User: The target is pyrroline-5-carboxylate reductase from sordariomyceta, possibly a single domain: MVKDILNEPGMAAALTGKLLISICAGVTVDQIQGYLNDEVQQCTIVRAMPNTASLIRESMTVIATSEPPLPPQQASLVTWIFKRIGEVVYLPPTAMDASTALCGSGPAFFALMLEAAIDGAVAMGLPRAEAQRMAAQTMRGASGLVLNGDHPALLRDKVSTPGGCTIGGLLVLEEGRVRGTVARALQ

The starting design is a 63-residue minibinder: SDEPIIFLVFDVPDDFSPDDSDQELPVTAFDPDGNYTEYEISLSDDDDFFEFEDGGFRLRRRR

Structure prediction before any mutation:
Amino acid sequence: MVKDILNEPGMAAALTGKLLISICAGVTVDQIQGYLNDEVQQCTIVRAMPNTASLIRESMTVIATSEPPLPPQQASLVTWIFKRIGEVVYLPPTAMDASTALCGSGPAFFALMLEAAIDGAVAMGLPRAEAQRMAAQTMRGASGLVLNGDHPALLRDKVSTPGGCTIGGLLVLEEGRVRGTVARALQ
Amino acid sequence: SDEPIIFLVFDVPDDFSPDDSDQELPVTAFDPDGNYTEYEISLSDDDDFFEFEDGGFRLRRRR
Repeated sequence: MVKDILNEPGMAAALTGKLLISICAGVTVDQIQGYLNDEVQQCTIVRAMPNTASLIRESMTVIATSEPPLPPQQASLVTWIFKRIGEVVYLPPTAMDASTALCGSGPAFFALMLEAAIDGAVAMGLPRAEAQRMAAQTMRGASGLVLNGDHPALLRDKVSTPGGCTIGGLLVLEEGRVRGTVARALQ
Repeated sequence: SDEPIIFLVFDVPDDFSPDDSDQELPVTAFDPDGNYTEYEISLSDDDDFFEFEDGGFRLRRRR
């Protein structure tokens, strides 16, 4: 396991003076620090959690903040590494479990919602292959608008024309308790 | 079969700068079984050296 790897013969010399970046799920910096051989000198430990969207360079990687702060050179390297696979956010160690739930499980929840939208589009008469492309691009566009500064509630309001099908569909979602369901699924 | 990486170990020089495209850094990547690979990362090749895929974070071939 992690402790055994860190204590293999020669590891104390290999880790002394180094930066160790861990992407182990569920293992904190404090736990890794506690596993290190007493002979290890000056090993800086950083925890980072990329997600599966790294395959298309769209990861949301959460990096646990360090106390004391990382030396500037090491902080630059850590950010550079994970910027290769997507976006990076730094949060305190206490936020890592919540971040892992959001960014690690979120893709599966959004994929489920995409499939539902695709099925609805097919029921309305669209061919499935086109419906899949259209739904995925529409979800990407909505998320892109939010990343570009739109508040989600205001975005929703802007497209809800009086008497239109958008507000009608939103009311169906409200009757189905979508807000509470999604919020609880992430917990 | 390739195992996902769990640790990256860097020897970071005091004068490291992400803006210096000539810098090369030795790195050691460890998998869950303690197997490792040693190589050098060049900042002039800012390709995707690493990716997260089924079963975890993995090394990619340089382009």

Where do they meet?

Model: The binder's first strand pairs with the target strand running from Leu19 to Ser22. Other binder residues reach the target helix carrying Leu77, Trp80 and Ile81, and the stretch from Asn51 to Arg57. All structures and outcomes here are computed, with no laboratory measurement behind them.

User: What happens to the binder with leucine in place of Phe10, serine in place of Asp11 and tyrosine in place of Phe52?

Model: Predicted affinity is essentially unchanged. Leu10 keeps the backbone hydrogen bond to target Leu19 but loses target Leu77, while Tyr52 adds contacts, including a backbone hydrogen bond to target Ser54. The starting design remains the current lead.

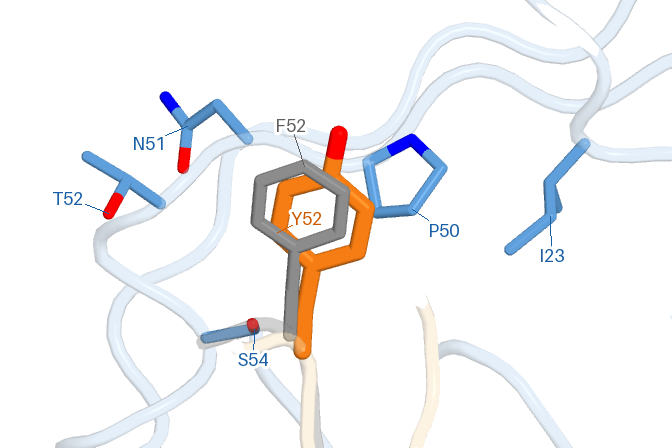
Tyrosine (orange) in place of Phe52 (gray), with target Ile23, Pro50, Asn51, Thr52 and Ser54 (blue). Only one of the repeated predictions is pictured each time, with dashes for its possible hydrogen bonds; a bond that most other predictions lack is treated as absent in the text.

User: And isoleucine in place of Asp33, alanine in place of Phe50 and tryptophan in place of Phe52?

Model: The predicted effect is neutral. Ala50 gives up target Ile81, Trp52 reaches target Pro50 and Ser54, and position 33 stays peripheral. Losses and gains may cancel.

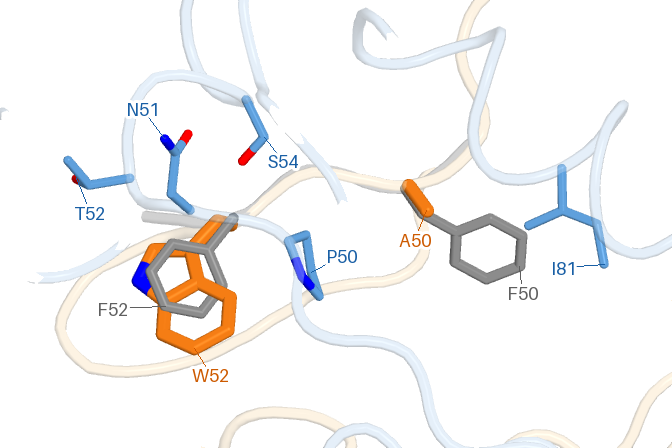
Tryptophan in place of Phe52 and alanine in place of Phe50, with target Pro50, Ser54 and Ile81.

User: What about glutamine in place of Phe10 and methionine in place of Val12?

Model: Predicted affinity decreases sharply, and no reliable bound structure emerges. Phe10 normally rests against target Ile21, Leu77 and Ile81, which probably suit polar glutamine poorly. Methionine could also crowd the space Val12 fills beside target Leu19.

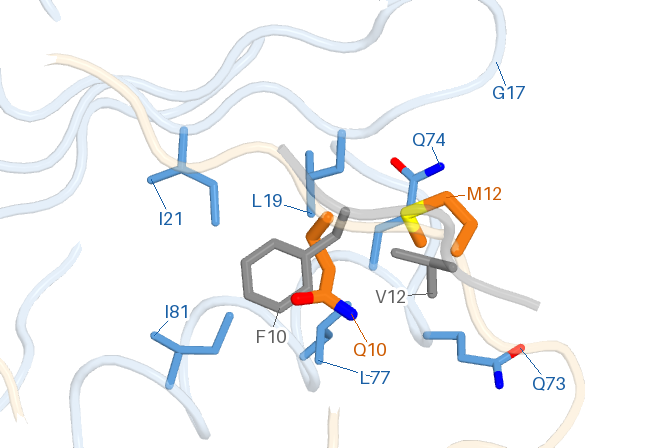
Methionine in place of Val12 and glutamine in place of Phe10, with target Leu19, Ile21, Leu77 and Ile81.

User: Tyrosine in place of Phe7, serine in place of Asp11 and lysine in place of Asp47?

Model: Little change in affinity is expected. Tyr7 preserves the ring's packing and adds a hydrogen bond to the backbone of target Val2. Ser11 still touches target Lys18, and Lys47 finds no lasting partner.

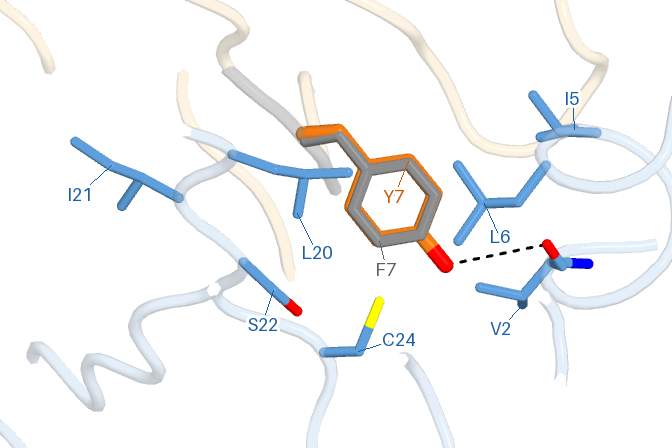
Tyrosine in place of Phe7, with target Val2, Leu6, Leu20, Ser22 and Cys24.

User: How about glutamate in place of Asp46, valine in place of Glu51 and valine in place of Phe52?

Model: This variant is expected to enhance affinity and becomes the current lead. Glu51 had no stable contact, whereas Val51 lies against target Ser54 and Leu55. Val52 meets target Pro50 and makes a backbone hydrogen bond to Ser54, while Glu46 only grazes target Arg84. Valine favors strands and may seat this segment better, though no substitution is tested alone.

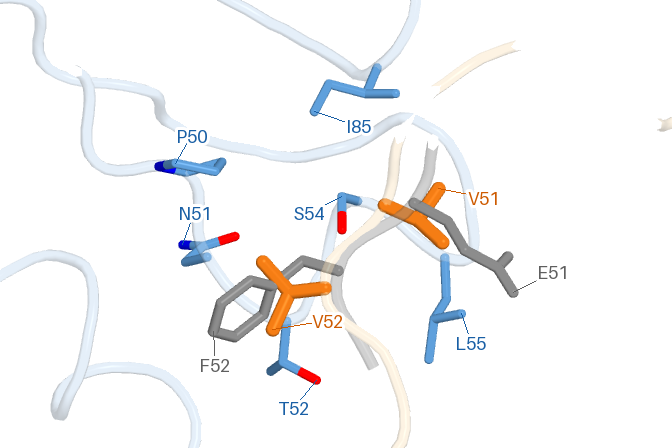
Valine in place of both Phe52 and Glu51, with target Pro50, Asn51, Thr52, Ser54 and Leu55.

User: From there, valine in place of Leu43 and arginine in place of Phe49?

Model: Predicted affinity holds steady, so the current lead stays. Val43 still touches target Trp80. Arg49 loses the phenylalanine's contacts with target Arg57 and Ile85, apparently at little net cost.

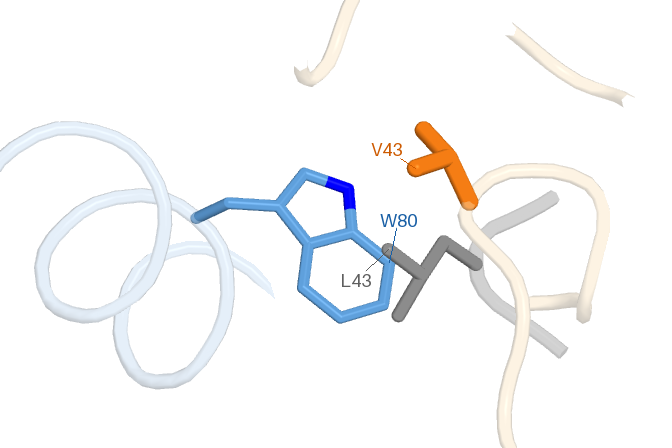
Valine in place of Leu43, with target Trp80.

User: Serine in place of Asp11, glutamate in place of Phe16 and glutamine in place of Leu43?

Model: The predicted effect is strongly negative. Phe16 covers target Gln73, Ser76 and Leu77, but Glu16 makes no stable contact, and neighboring Val12 loses some packing too. Losing the ring is a likely cause, although polar Gln43 against target Trp80 may contribute.

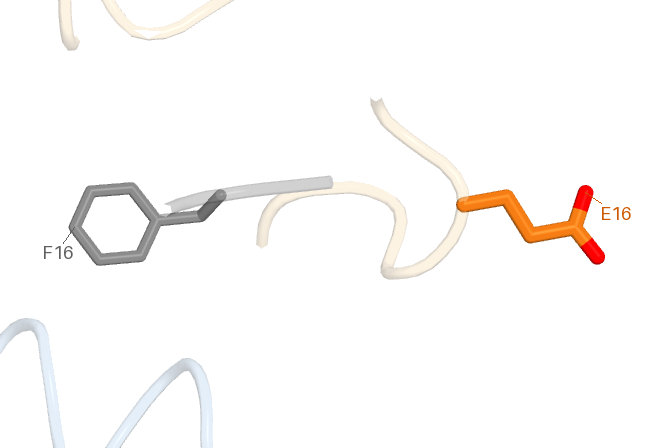
Glutamate in place of Phe16, with the old binder laid onto the new pose and no target residue close enough to draw.

User: Valine in place of Leu43 with serine in place of Val51?

Model: There is no appreciable change in predicted affinity. Val43 again meets target Trp80, and Ser51 keeps target Ser54 while releasing Leu55. That nonpolar contact therefore seems dispensable.

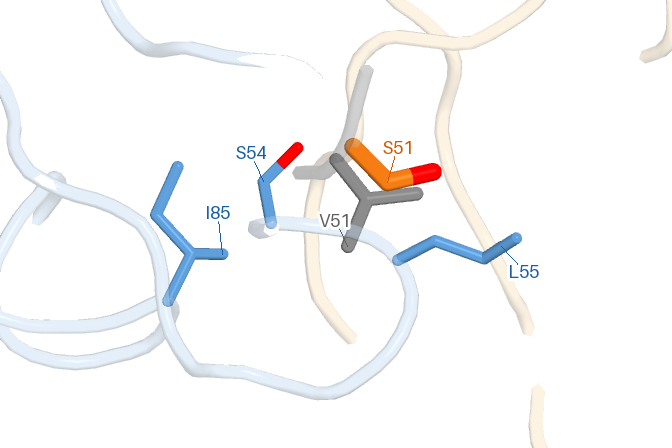
Serine in place of Val51, with target Ser54, Leu55 and Ile85.

User: Phenylalanine in place of Asp48, arginine in place of Phe49 and aspartate in place of Arg62?

Model: Predicted affinity increases, making this the current lead. Arg62 put a positive charge near target Arg57, where Asp62 now forms a salt bridge. Arg49, despite its own proximity to Arg57, now hydrogen-bonds to the backbone of target Ser54 and Leu55. Phe48 retains a backbone hydrogen bond to target Arg84. Better charge matching is plausible, but the three share the credit.

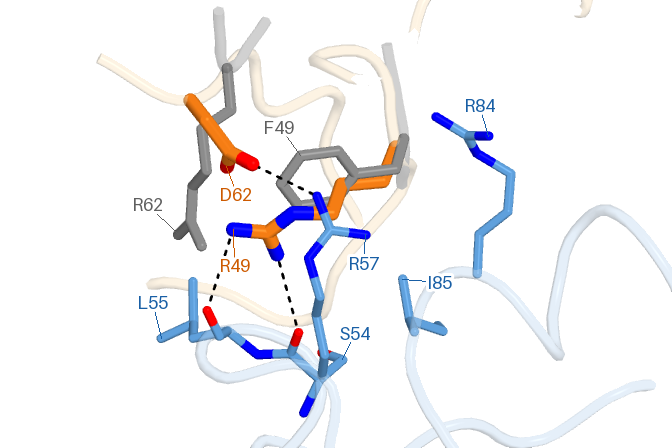
Arginine in place of Phe49 and aspartate in place of Arg62, with target Ser54, Leu55 and Arg57.

User: Glutamine in place of Ile6, isoleucine in place of Leu8 and serine in place of Asp47?

Model: These are expected to reduce affinity greatly. Positions 6 and 8 keep their backbone hydrogen bonds to target Ile23 and Ile21, and Ser47 remains marginal, so the contacts do not explain the drop.

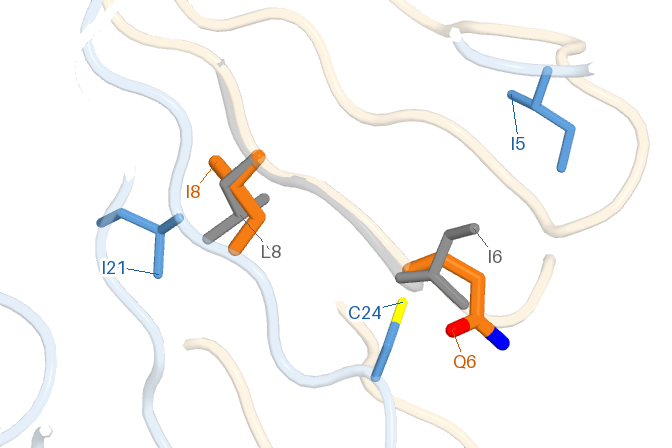
Glutamine in place of Ile6 and isoleucine in place of Leu8, with target Ile5, Ile21 and Cys24.

User: Proline in place of Phe50 and isoleucine in place of Glu53?

Model: The predicted effect is negligible. Pro50 nestles against target Ile81 and Ile85, and Ile53 keeps target Leu55. However, Phe10 loses Ile81, and the salt bridge to target Arg57 simply passes from Asp62 to Asp47.

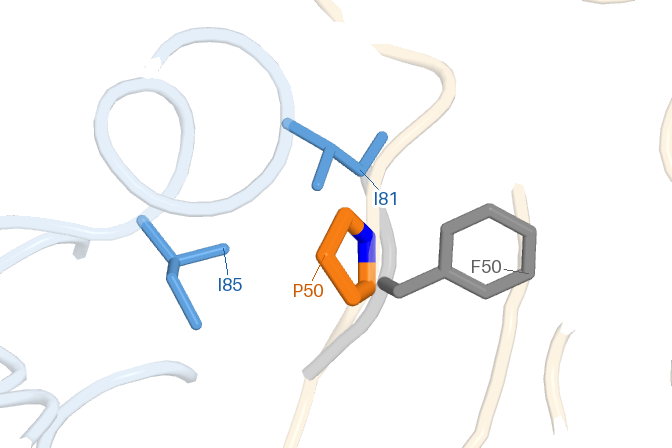
Proline in place of Phe50, with target Ile81 and Ile85.

User: Valine in place of Leu43 and leucine in place of Phe57?

Model: The predicted effect is positive, and this variant becomes the current lead. Leu57 keeps target Ile23 but gives up Pro50 and Phe82, while binder Leu25 joins Val43 against target Trp80. Val43 appeared in two neutral variants, so the smaller residue at 57 may be letting the surfaces settle together, though it is never tested alone.

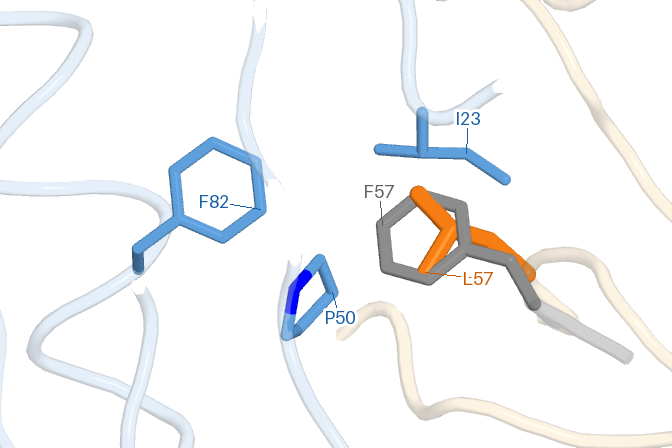
Leucine in place of Phe57, with target Ile23, Pro50 and Phe82.

User: Glutamate in place of Val12 and lysine in place of Phe16?

Model: A large decrease in affinity is predicted. Glu12 loses target Leu19 and Leu77, Lys16 leaves the target helix, and binder Pro18 and Leu25 come away from target Trp80. Charged side chains appear ill suited to covering this largely nonpolar patch.

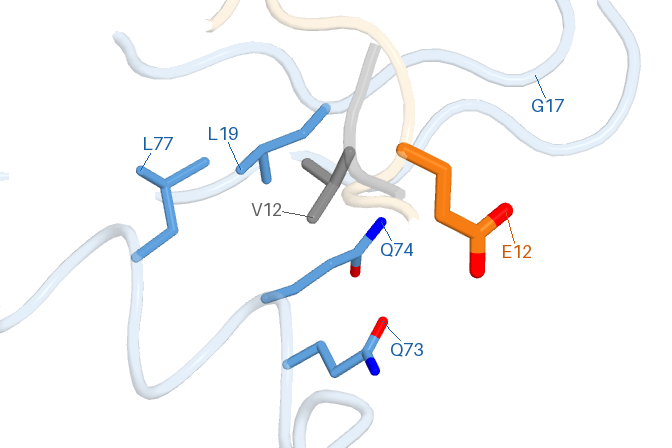
Glutamate in place of Val12, with target Leu19, Gln73, Gln74 and Leu77.

User: Valine in place of Leu8, tryptophan in place of Gly34 and asparagine in place of Phe48?

Model: Predicted affinity decreases steeply, with no dependable model of the complex. Gly34 lies near target Ile5 and Glu8, where tryptophan may not fit. Changing Leu8, which pairs with target Ile21, or Phe48, beside target Arg84, could also matter.

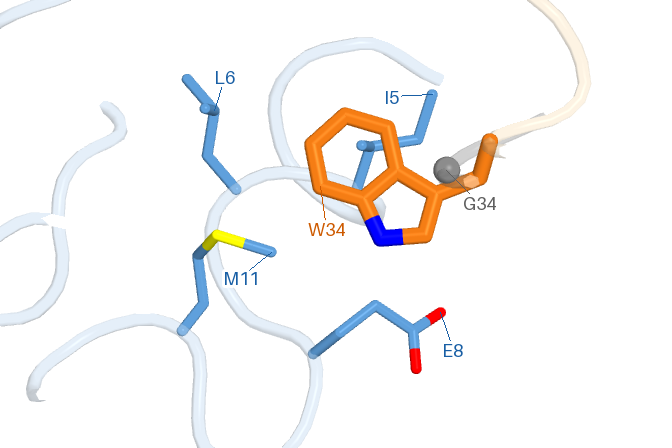
Tryptophan in place of Gly34, with target Ile5, Leu6, Glu8 and Met11.

User: Alanine in place of both Leu8 and Val9, with asparagine in place of Phe16?

Model: The predicted effect is severely negative, and the binder cannot be placed with confidence. Alanine favors strands less and offers less surface where Val9 meets target Leu15 and Lys18. Together with losing the ring at 16, this probably weakens both strand pairing and helix packing.

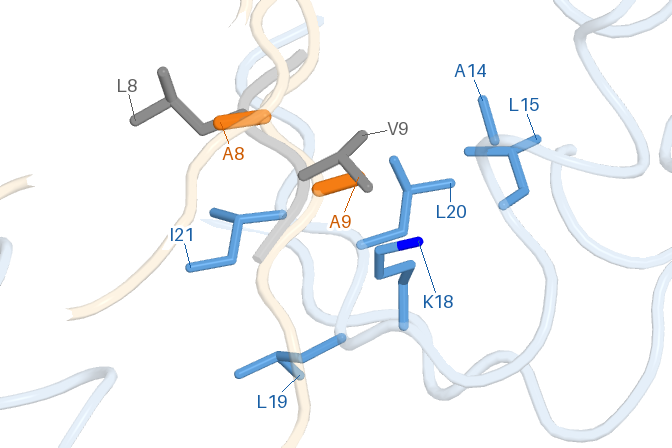
Alanine in place of Val9 and Leu8, with target Leu15, Lys18, Leu19 and Ile21.

User: Leucine in place of Phe7 and isoleucine in place of Phe50?

Model: This pair is expected to reduce affinity. Leu7 keeps target Leu20 and Ser22 but no longer reaches Leu6 or Cys24, while Ile50 gains target Ile81 and Phe82. Since variants with alanine or proline at 50 were neutral, the missing ring at 7 is the likelier cause.

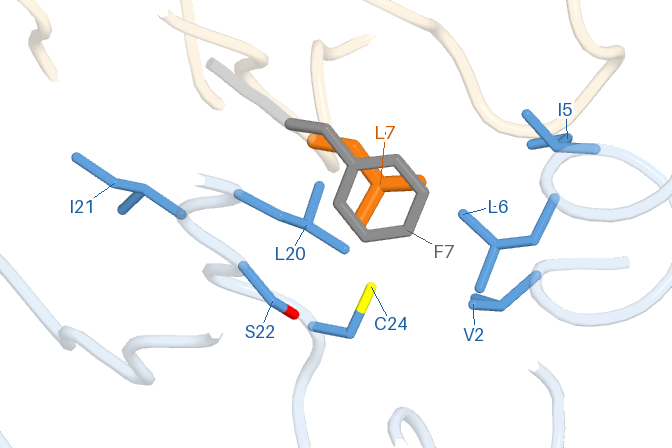
Leucine in place of Phe7, with target Leu6, Leu20, Ser22 and Cys24.

User: Which design comes out best overall?

Model: The one carrying Val43, Glu46, Phe48, Arg49, Val51, Val52, Leu57 and Asp62. Its interface is modelled confidently, and its predicted affinity is far above the starting design's.

Its sequence is: SDEPIIFLVFDVPDDFSPDDSDQELPVTAFDPDGNYTEYEISVSDEDFRFVVEDGGLRLRRDR

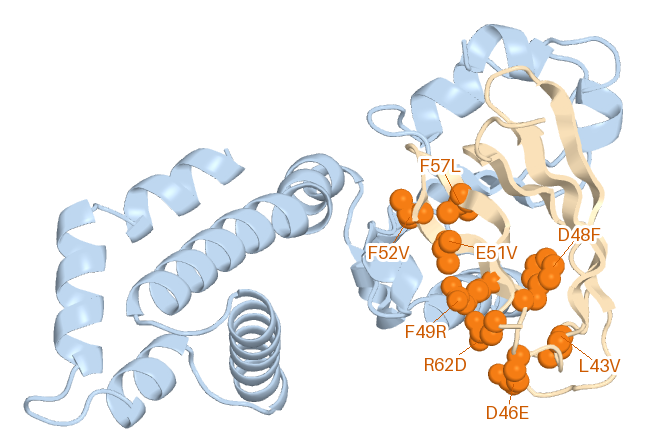
The final complex, with the target pale blue, the binder pale orange and side chains that differ from the start as orange spheres.

User: What does this target want from a binder?

Model: The predictions favor a nonpolar strand at binder positions 6 to 10, paired with target Leu19, Ile21 and Ile23. That means keeping Ile6, Leu8 and Val9, an aromatic ring at 7, and phenylalanine or leucine at 10. They also favor Val12 and Phe16 over target Leu77, with nonpolar residues at 25 and 43 against target Trp80.

Along target Pro50 to Leu55, the best design has compact valines at 51 and 52, with leucine at 57 against target Ile23 and an acidic residue at 62 facing target Arg57. Positions 11 and 50 appear more forgiving. Judging from combined substitutions, the changes to avoid are polar or charged residues at 10, 12 and 16, replacing Ile6 or Leu8, shrinking Phe7 or Val9, and possibly adding bulk at 34.